# A nanobody against a DUF3562 domain-containing protein

Target, from the DUF3562 domain-containing protein of *Paraherbaspirillum soli*: MLNKALYTDSQDHLRHLHYIKLLAEELKRPVQEITPVYEEILMLLKEQAQIHDYLAIFVSRRVRLTFHKISQARSAGQDWRQLI

Starting nanobody: QVQLQESGGGLVQAGGSLRLSCAAAGRIDSDGFIGWFRQAPGKEREFVGTMDWGDGDTYYADSVKGRFIISRDNAKNTVYLQMNSLKPEDTAVYYCAAERPGRNLLRITLYWGQGTQVTVSS

Co-folded model of the target and the binder:
Amino acid sequence: MLNKALYTDSQDHLRHLHYIKLLAEELKRPVQEITPVYEEILMLLKEQAQIHDYLAIFVSRRVRLTFHKISQARSAGQDWRQLI
Amino acid sequence: QVQLQESGGGLVQAGGSLRLSCAAAGRIDSDGFIGWFRQAPGKEREFVGTMDWGDGDTYYADSVKGRFIISRDNAKNTVYLQMNSLKPEDTAVYYCAAERPGRNLLRITLYWGQGTQVTVSS
């Protein structure tokens, strides 16, 4: 993985991991299920650099909405990107 | 677009309280972001707190948690920031920000108000 592909540094990684764990508790899903969705959204949104300090908040909101839509649609296993 | 106007700033003594208002003109999506940021002299703009417009859940920066309270009036399309137990370190220009209506959840565009000055004297 390239140096800037996902996390800026170890502090950034720990910050995002904290949010991933909170989402797992909130949504009652294992961290292993939350993480790939969180990281894909993070990757897509980090290119919008003007909001660095708030990025985890925005990623978390999108993750929450994604799993809510998945639960409603009952399209288990479908590409979550198509649901948002 | 969303147009935002902050008001309620001023000079207040440490330990005092102040309530800021952010009047929004335009639609705020139920899954959108609205929140408060601040910028102290010589510092980067920092997050203060946010309210999820849909369910009303709030989230605050650690530095203000327990002292600041975000609320809203849906009929007036207005968000408030109640600031209690103010400290000189809370001195800053306070900004309201809102996210574009959320047709594309993978893009973030924030609309900012012009800011209101809060000065906390010791």
């Amino acid at each position: 993985m390239l140096n800037k592909a996902l996390y800026t540094d170890s502090q950034d990684h720990l910050r995002h991991l904290h949010y991933i764990k909170l989402l797992a508790e909130e949504l009652k899903r294992p961290v292993q299920e939350i993480t790939p969705v969180y990281e894909e959204i993070l990757m897509l949104l980090k290119e919008q650099a003007q909001i660095h300090d708030y990025l985890a908040i925005f990623v978390s909101r999108r993750v929450r909405l994604t799993f809510h839509k998945i639960s409603q649609a009952r399209s288990a296993g479908q590409d979550w990107r198509q649901l948002i | 677009q969303v147009q935002l106007q902050e008001s309620g700033g001023g000079l207040v003594q440490a330990g005092g309280s102040l309530r800021l208002s952010c009047a929004a003109a335009g639609r705020i999506d139920s899954d959108g972001f609205i929140g408060w940021f601040r910028q102290a002299p010589g510092k980067e703009r920092e997050f203060v707190g946010t309210m999820d417009w849909g369910d009303g859940d709030t989230y605050y920066a650690d530095s203000v948690k327990g002292r600041f309270i975000i609320s809203r009036d849906n009929a007036k399309n207005t968000v408030y920031l109640q600031m209690n137990s103010l400290k000189p370190e809370d001195t800053a220009v306070y900004y309201c920000a809102a996210e574009r209506p959320g047709r594309n959840l993978l893009r973030i565009t924030l609309y900012w108000g012009q800011g209101t000055q809060v000065t906390v004297s010791s």

The target site is largely helical. It offers hydrophobic side chains, including Ile41, Leu44, Ile51, Ile57, Phe58, Leu65, Leu83 and Ile84, among polar ones such as Gln48, Asp53, Arg61 and Arg62.

Every structure and outcome here is predicted, and none is measured. Residues are numbered sequentially along each chain, without an antibody numbering scheme. Each trial mutates the parent sequence, meaning the best binder so far, and is compared with it.

## CDR1 and the CDR3 loop

Q: In trial 1, does Phe33Leu enhance predicted binding to the target?

A: No, predicted binding is about the same, and the parent sequence stays. The starting nanobody cannot be placed reliably on the target. Leu33, in CDR1, rests against target Arg61, but this brings no evident advantage.

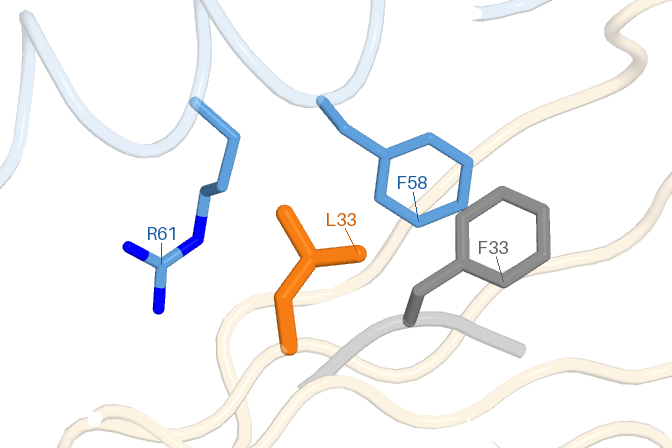
Phe33Leu near target Phe58 and Arg61, with the old side chain gray, the new one orange and target residues blue. Dashes in these pictures mark polar contacts in a single prediction; the discussion ignores those that don't recur across predictions.

Q: In trial 2, does Asn104Arg + Leu106Ala strengthen the binder's hold on the target?

A: Yes, it strengthens predicted binding, and both mutations are kept. CDR3 now has a defined position. Arg104 hydrogen-bonds to the backbone of target Gln82 and lies against Ile84. Ala106 nestles against target Ile41, Leu44 and Ile84, while its backbone hydrogen-bonds to Gln48 and Ile84. A small side chain may let the loop approach closely, though this trial cannot divide the credit.

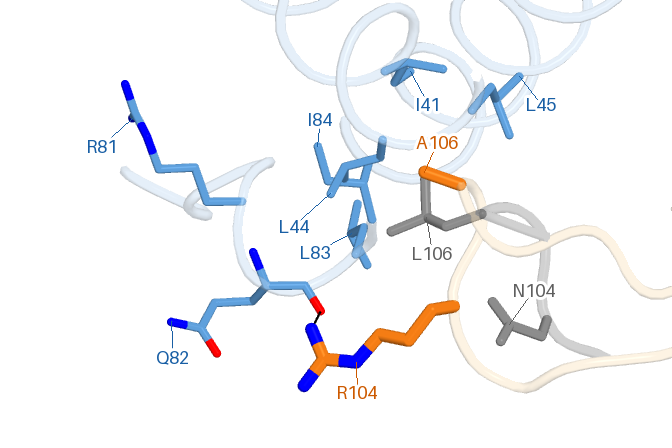
Asn104Arg + Leu106Ala near target Ile41, Leu44, Gln82 and Ile84.

Q: In trial 3, is Asp57Ser + Ala106Leu predicted to strengthen or weaken binding?

A: It is predicted to weaken it, so neither is kept. The binder again lacks a reliable placement. Its Asp57, in CDR2, has no stable target contact in the parent, whereas Ala106 sits against target Ile41, Leu44 and Ile84, making the bulkier leucine the likelier cause.

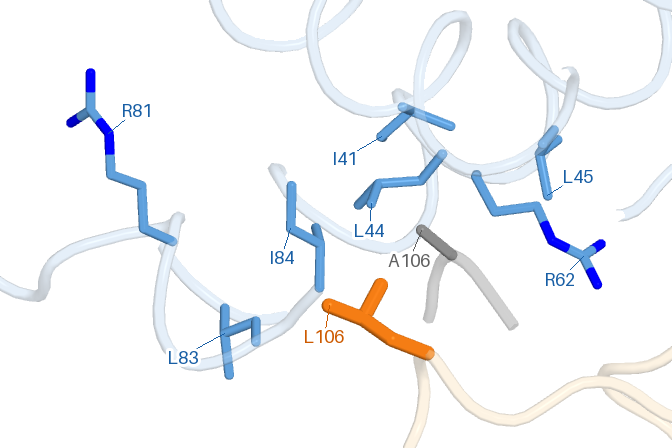
Ala106Leu, overlaid on the parent's pose, near target Ile41, Leu44 and Ile84.

Q: In trial 4, would the binder bind better or worse after Leu110Phe?

A: Better, by prediction, and this becomes the parent sequence. Leu110 has no lasting partner, while Phe110 reaches target Ile51 and Phe58, a hydrophobic patch that plausibly suits a broad ring. Elsewhere, binder Phe33 gains contact with target Ile57, and binder Ile108 with target Phe58.

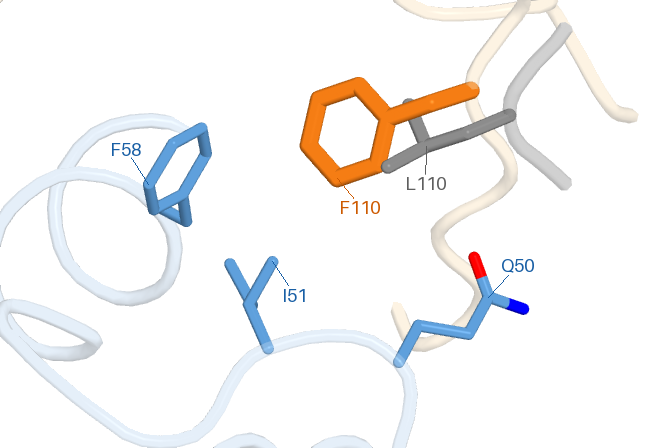
Leu110Phe near target Gln50, Ile51 and Phe58.

Q: In trial 5, does Leu105Val + Ile108Leu make this a better binder?

A: No, it is predicted to be much the same, and the parent stays. Leu105 touches target Leu65, Thr66, Lys69, Leu83 and Ile84; valine keeps Leu65 and Ile84 and adds packing against Arg62. Leu108 retains isoleucine's packing with target Leu45, Phe58 and Arg62 but loses the backbone hydrogen bond to Gln48. Similar aliphatic side chains seem tolerated here.

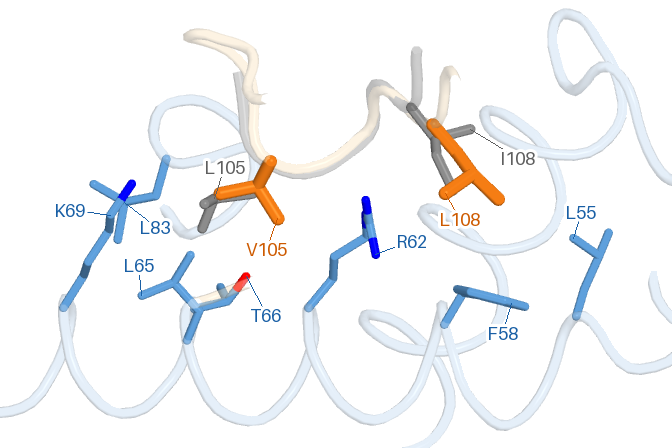
Leu105Val + Ile108Leu near target Phe58, Arg62, Leu65 and Leu83.

Q: In trial 6, would Ala106Leu alone make the binder better?

A: Probably not; predicted binding looks worse, so alanine stays. Leucine still touches target Ile41 and Ile84, but it trades Leu44 for Glu40 and loses the backbone hydrogen bond to Gln48 as the binder shifts. The space appears too tight for it.

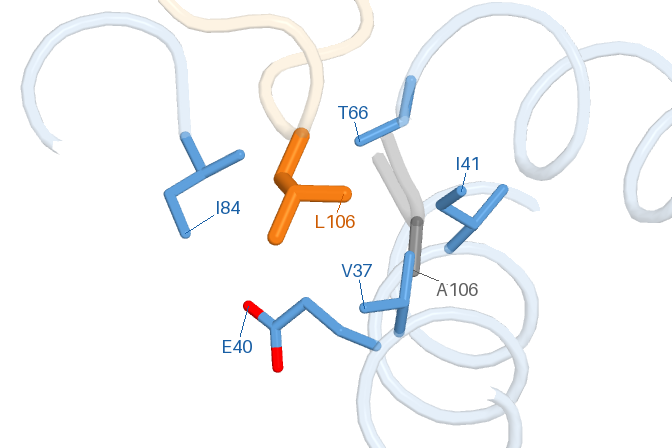
Ala106Leu near target Glu40, Ile41 and Ile84, with the parent overlaid on the variant's pose.

Q: In trial 7, does Leu105Ala + Ala106Gln enhance binding?

A: No, it reduces predicted binding and is dropped. Ala105 only grazes target Arg62, giving up leucine's broad packing. Gln106 keeps the backbone hydrogen bond to target Gln48 but leaves Ile41, Leu44 and Ile84. Lost hydrophobic contact at either position could outweigh a new salt bridge from binder Glu99 to target Arg61.

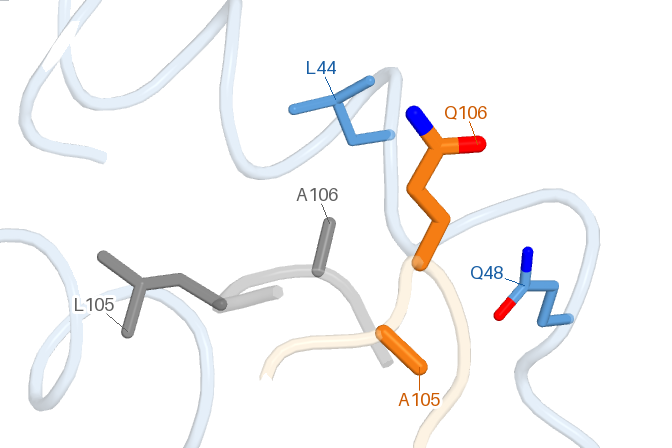
Leu105Ala + Ala106Gln near target Leu44 and Gln48, with the parent overlaid on the variant's pose.

## The surfaces around target Ile57 and Ile84

Q: In trial 8, does Tyr59Arg strengthen the binder's hold?

A: No, predicted binding gets far weaker, and tyrosine stays. Tyr59, in CDR2, lies against target Ile57; with arginine, no dependable binding arrangement emerges. A flexible, charged side chain is probably a poor substitute for a ring on this nonpolar surface.

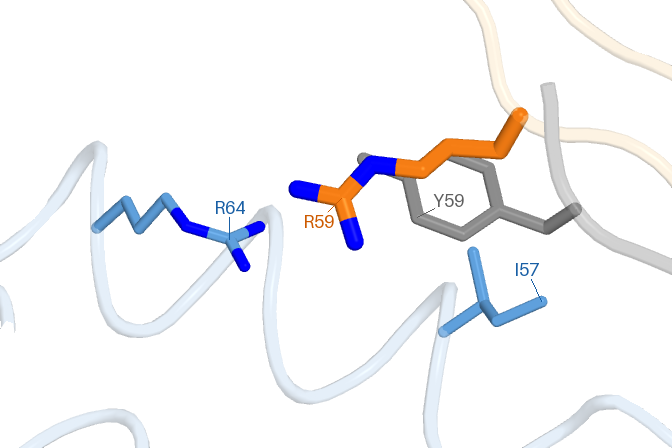
Tyr59Arg near target Ile57 and Arg64.

Q: In trial 9, is Leu105Tyr predicted to strengthen or weaken binding?

A: It is predicted to weaken it and is not kept. The binder shifts, and tyrosine merely brushes target Arg62. Leucine's packing is gone, as are its backbone hydrogen bonds to target Arg62 and Leu83. The ring may be too bulky for this spot.

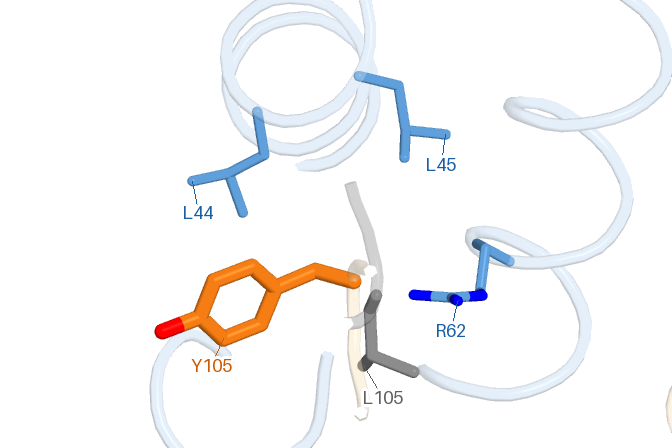
Leu105Tyr near target Leu44, Leu45 and Arg62, with the parent overlaid on the variant's pose.

Q: In trial 10, would the binder bind better or worse after Phe33Asn + Thr50Gly + Arg103Lys?

A: Worse, according to the prediction, so the parent stays. Phe33 lies against target Ile57, Phe58 and Arg61, whereas asparagine scarcely reaches Arg61. Binder Gly50 loses threonine's faint contact with target Ile57, and Lys103 skims target Leu83 as arginine does. Losing the ring is the likeliest cause, though it is not isolated.

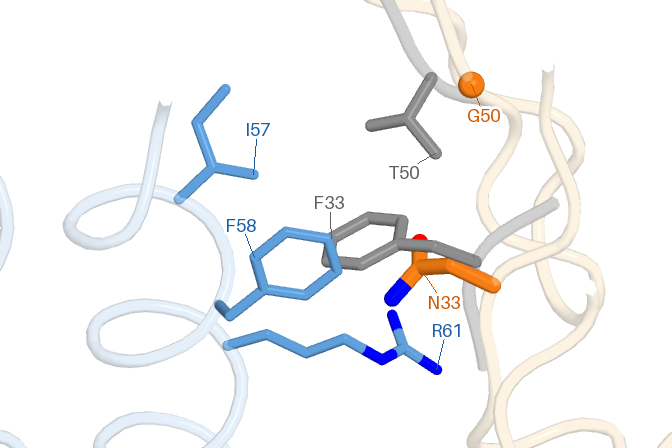
Phe33Asn + Thr50Gly near target Ile57, Phe58 and Arg61.

Q: In trial 11, does Phe33Tyr make this a better binder?

A: Yes, it is predicted to, and it is carried forward. Tyrosine preserves the ring's contacts with target Ile57, Phe58 and Arg61 and adds a hydrogen bond to the Ile57 backbone. The gain probably comes from adding a hydroxyl without sacrificing packing.

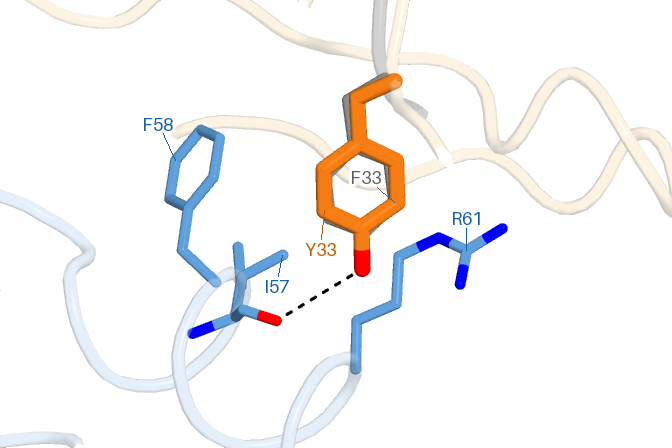
Phe33Tyr near target Ile57, Phe58 and Arg61.

Q: In trial 12, would Tyr59Glu + Arg103Trp + Leu105Glu make the binder better?

A: Probably not; predicted binding looks far worse, and none is kept. The variant has no trustworthy placement. Glutamates replace both the ring on target Ile57 and the leucine on target Leu65, Leu83 and Ile84, and burying charge is usually costly. Binder Arg103 has only marginal contact, and tryptophan's share is unknown.

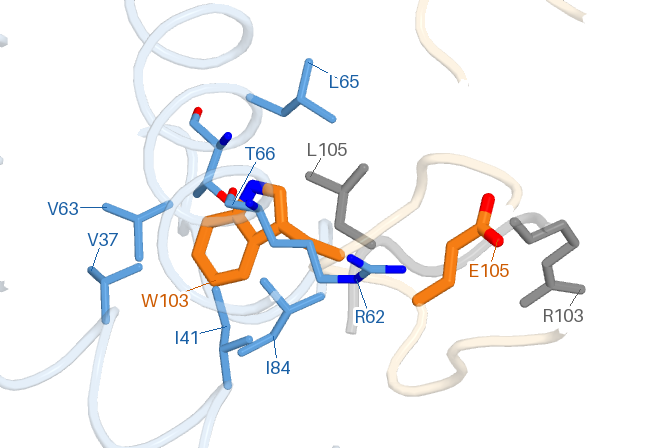
Arg103Trp + Leu105Glu, overlaid on the parent's pose, near target Arg62, Leu65, Thr66 and Ile84.

Q: In trial 13, does Arg104Ser enhance binding?

A: No, it reduces predicted binding, so arginine stays. Arg104 leans on target Ile84, which serine hardly reaches. Binder framework residue Phe47 also loses contact with target Asp53 and Phe58. Arginine's long side chain may be serving as a packing surface.

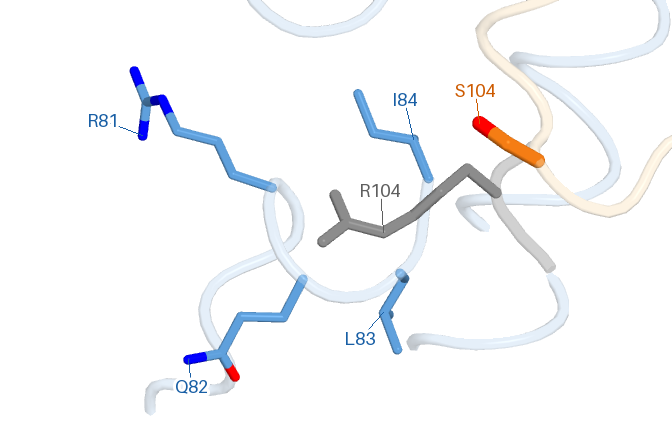
Arg104Ser near target Arg81, Gln82, Leu83 and Ile84.

Q: In trial 14, does Leu105Lys strengthen the binder's hold?

A: No, predicted binding gets far weaker, and the parent stays. Leucine's packing and backbone hydrogen bonds give way to glancing contacts with target Arg62 and Ile84. A positive charge probably suits neither the hydrophobic patch nor the flanking target Arg62 and Lys69.

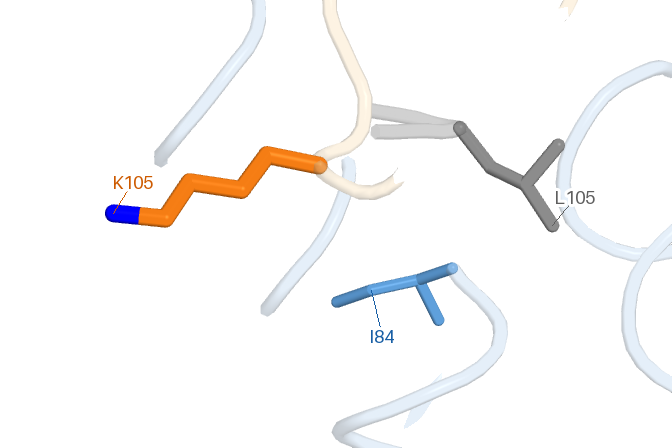
Leu105Lys near target Ile84, with the parent overlaid on the variant's pose.

## Contacts across the CDR loops

Q: In trial 15, is Asp31Asn + Thr109Asp predicted to strengthen or weaken binding?

A: It is predicted to strengthen it, and both join the parent sequence. Asn31 keeps the backbone hydrogen bond to target Arg61 and adds contact with Leu65, perhaps because a neutral amide sits more easily beside leucine. Position 109 only grazes target Gln50 before and after. Neither mutation can be credited alone.

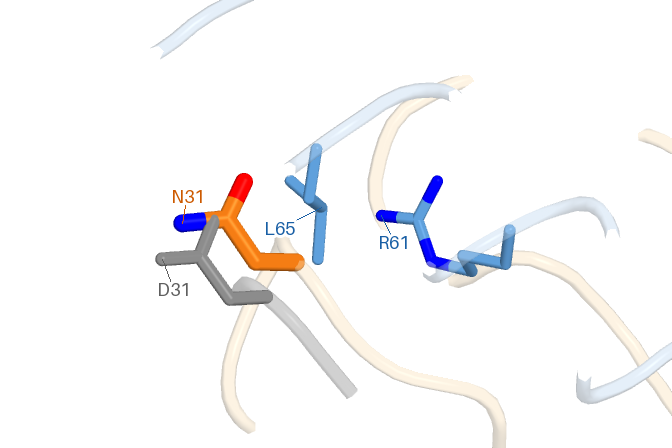
Asp31Asn near target Arg61 and Leu65.

Q: In trial 16, would the binder bind better or worse after Ala106Met + Ile108Thr?

A: Far worse, by prediction, and both are dropped. The binder can no longer be positioned with confidence. Methionine may crowd alanine's niche beside target Ile41 and Leu44, while threonine offers less hydrophobic surface where Ile108 meets target Leu45, Ile51 and Phe58. Either or both could be responsible.

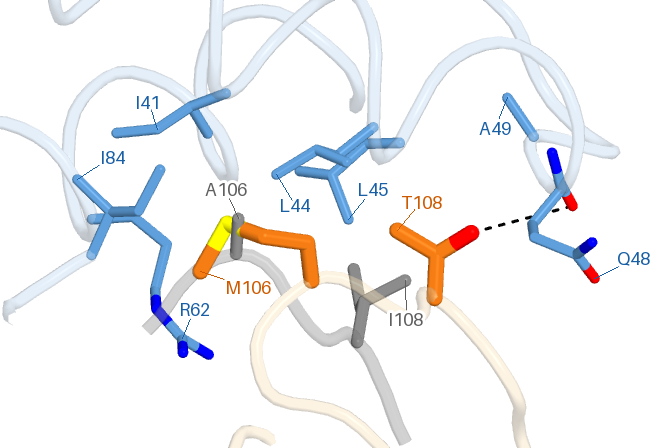
Ala106Met + Ile108Thr near target Ile41, Leu44, Leu45 and Gln48.

Q: In trial 17, does Tyr33Glu + Phe110Gln make this a better binder?

A: No, it is predicted to make a far worse one, so the parent stays. Glu33 still touches target Phe58 and forms a salt bridge with Arg62, but it loses Ile57 and Arg61. Gln110 abandons target Ile51 and Phe58. The new charge pair apparently cannot replace the aromatic packing.

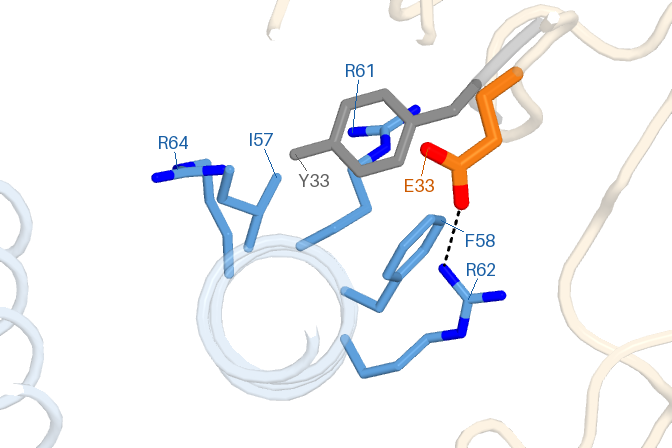
Tyr33Glu near target Ile57, Phe58, Arg61 and Arg62.

Q: In trial 18, would Asp57Asn + Gly102Thr + Leu105Ile make the binder better?

A: Probably, yes; predicted binding improves, and all three are kept. Ile105 retains leucine's packing partners and adds target Arg62, though it loses the backbone hydrogen bond with Leu83. Binder Asn31 also leaves target Leu65. Binder positions 57 and 102 have no persistent target contact before or after, so the contacts do not clearly explain the gain.

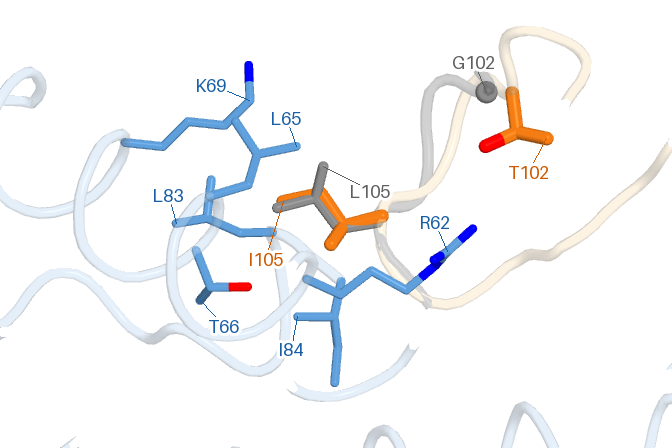
Gly102Thr + Leu105Ile near target Arg62, Leu65, Leu83 and Ile84.

Q: In trial 19, does Tyr33Lys + Tyr59Val + Ala106Tyr enhance binding?

A: No, it greatly reduces predicted binding, and none is kept. No reliable placement remains. The variant removes two rings that lie against target Ile57 and puts a large one where alanine fits against target Ile41, Leu44 and Ile84. Each change could contribute.

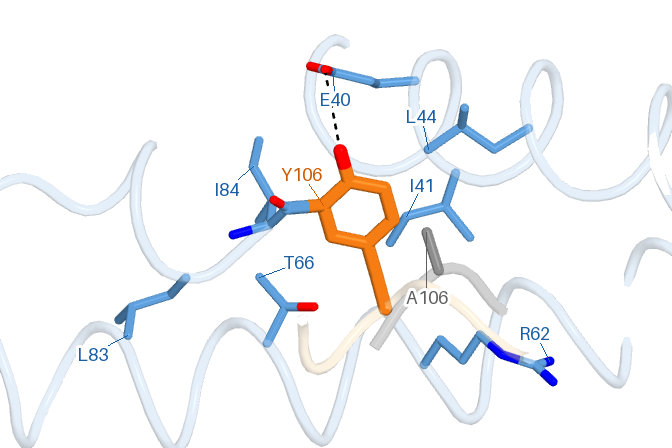
Ala106Tyr near target Ile41, Leu44 and Ile84.

## The whole interface

The best design overall: QVQLQESGGGLVQAGGSLRLSCAAAGRIDSNGYIGWFRQAPGKEREFVGTMDWGDGNTYYADSVKGRFIISRDNAKNTVYLQMNSLKPEDTAVYYCAAERPTRRIARIDFYWGQGTQVTVSS

It carries Asp31Asn + Phe33Tyr + Asp57Asn + Gly102Thr + Asn104Arg + Leu105Ile + Leu106Ala + Thr109Asp + Leu110Phe. It is predicted to bind far better than the starting nanobody, with a confidently modelled interface.

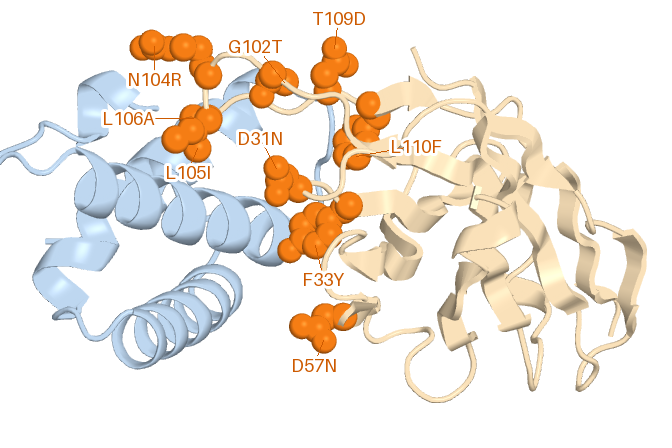
The final complex, with the target pale blue, the binder pale orange and side chains that differ from the start as orange spheres.

The predictions favor a closely fitting, largely hydrophobic stretch of CDR3. At binder position 104, arginine does better than serine against target Ile84. Position 105 suits a branched aliphatic side chain against target Leu65, Leu83 and Ile84. Position 106 favors small alanine beside target Ile41 and Leu44, while 108 suits isoleucine or leucine against target Leu45 and Phe58.

They also favor aromatic rings around target Ile51, Ile57 and Phe58, supplied by binder Phe110, Tyr59 and Tyr33, the last with a hydrogen bond to the target backbone. Binder framework residues Phe37 and Phe47 cover the same region, though no trial mutates them.

The predictions disfavor added bulk at 106, a charge or a ring at 105, and charged or small polar replacements for the aromatic residues, even when a salt bridge forms in return.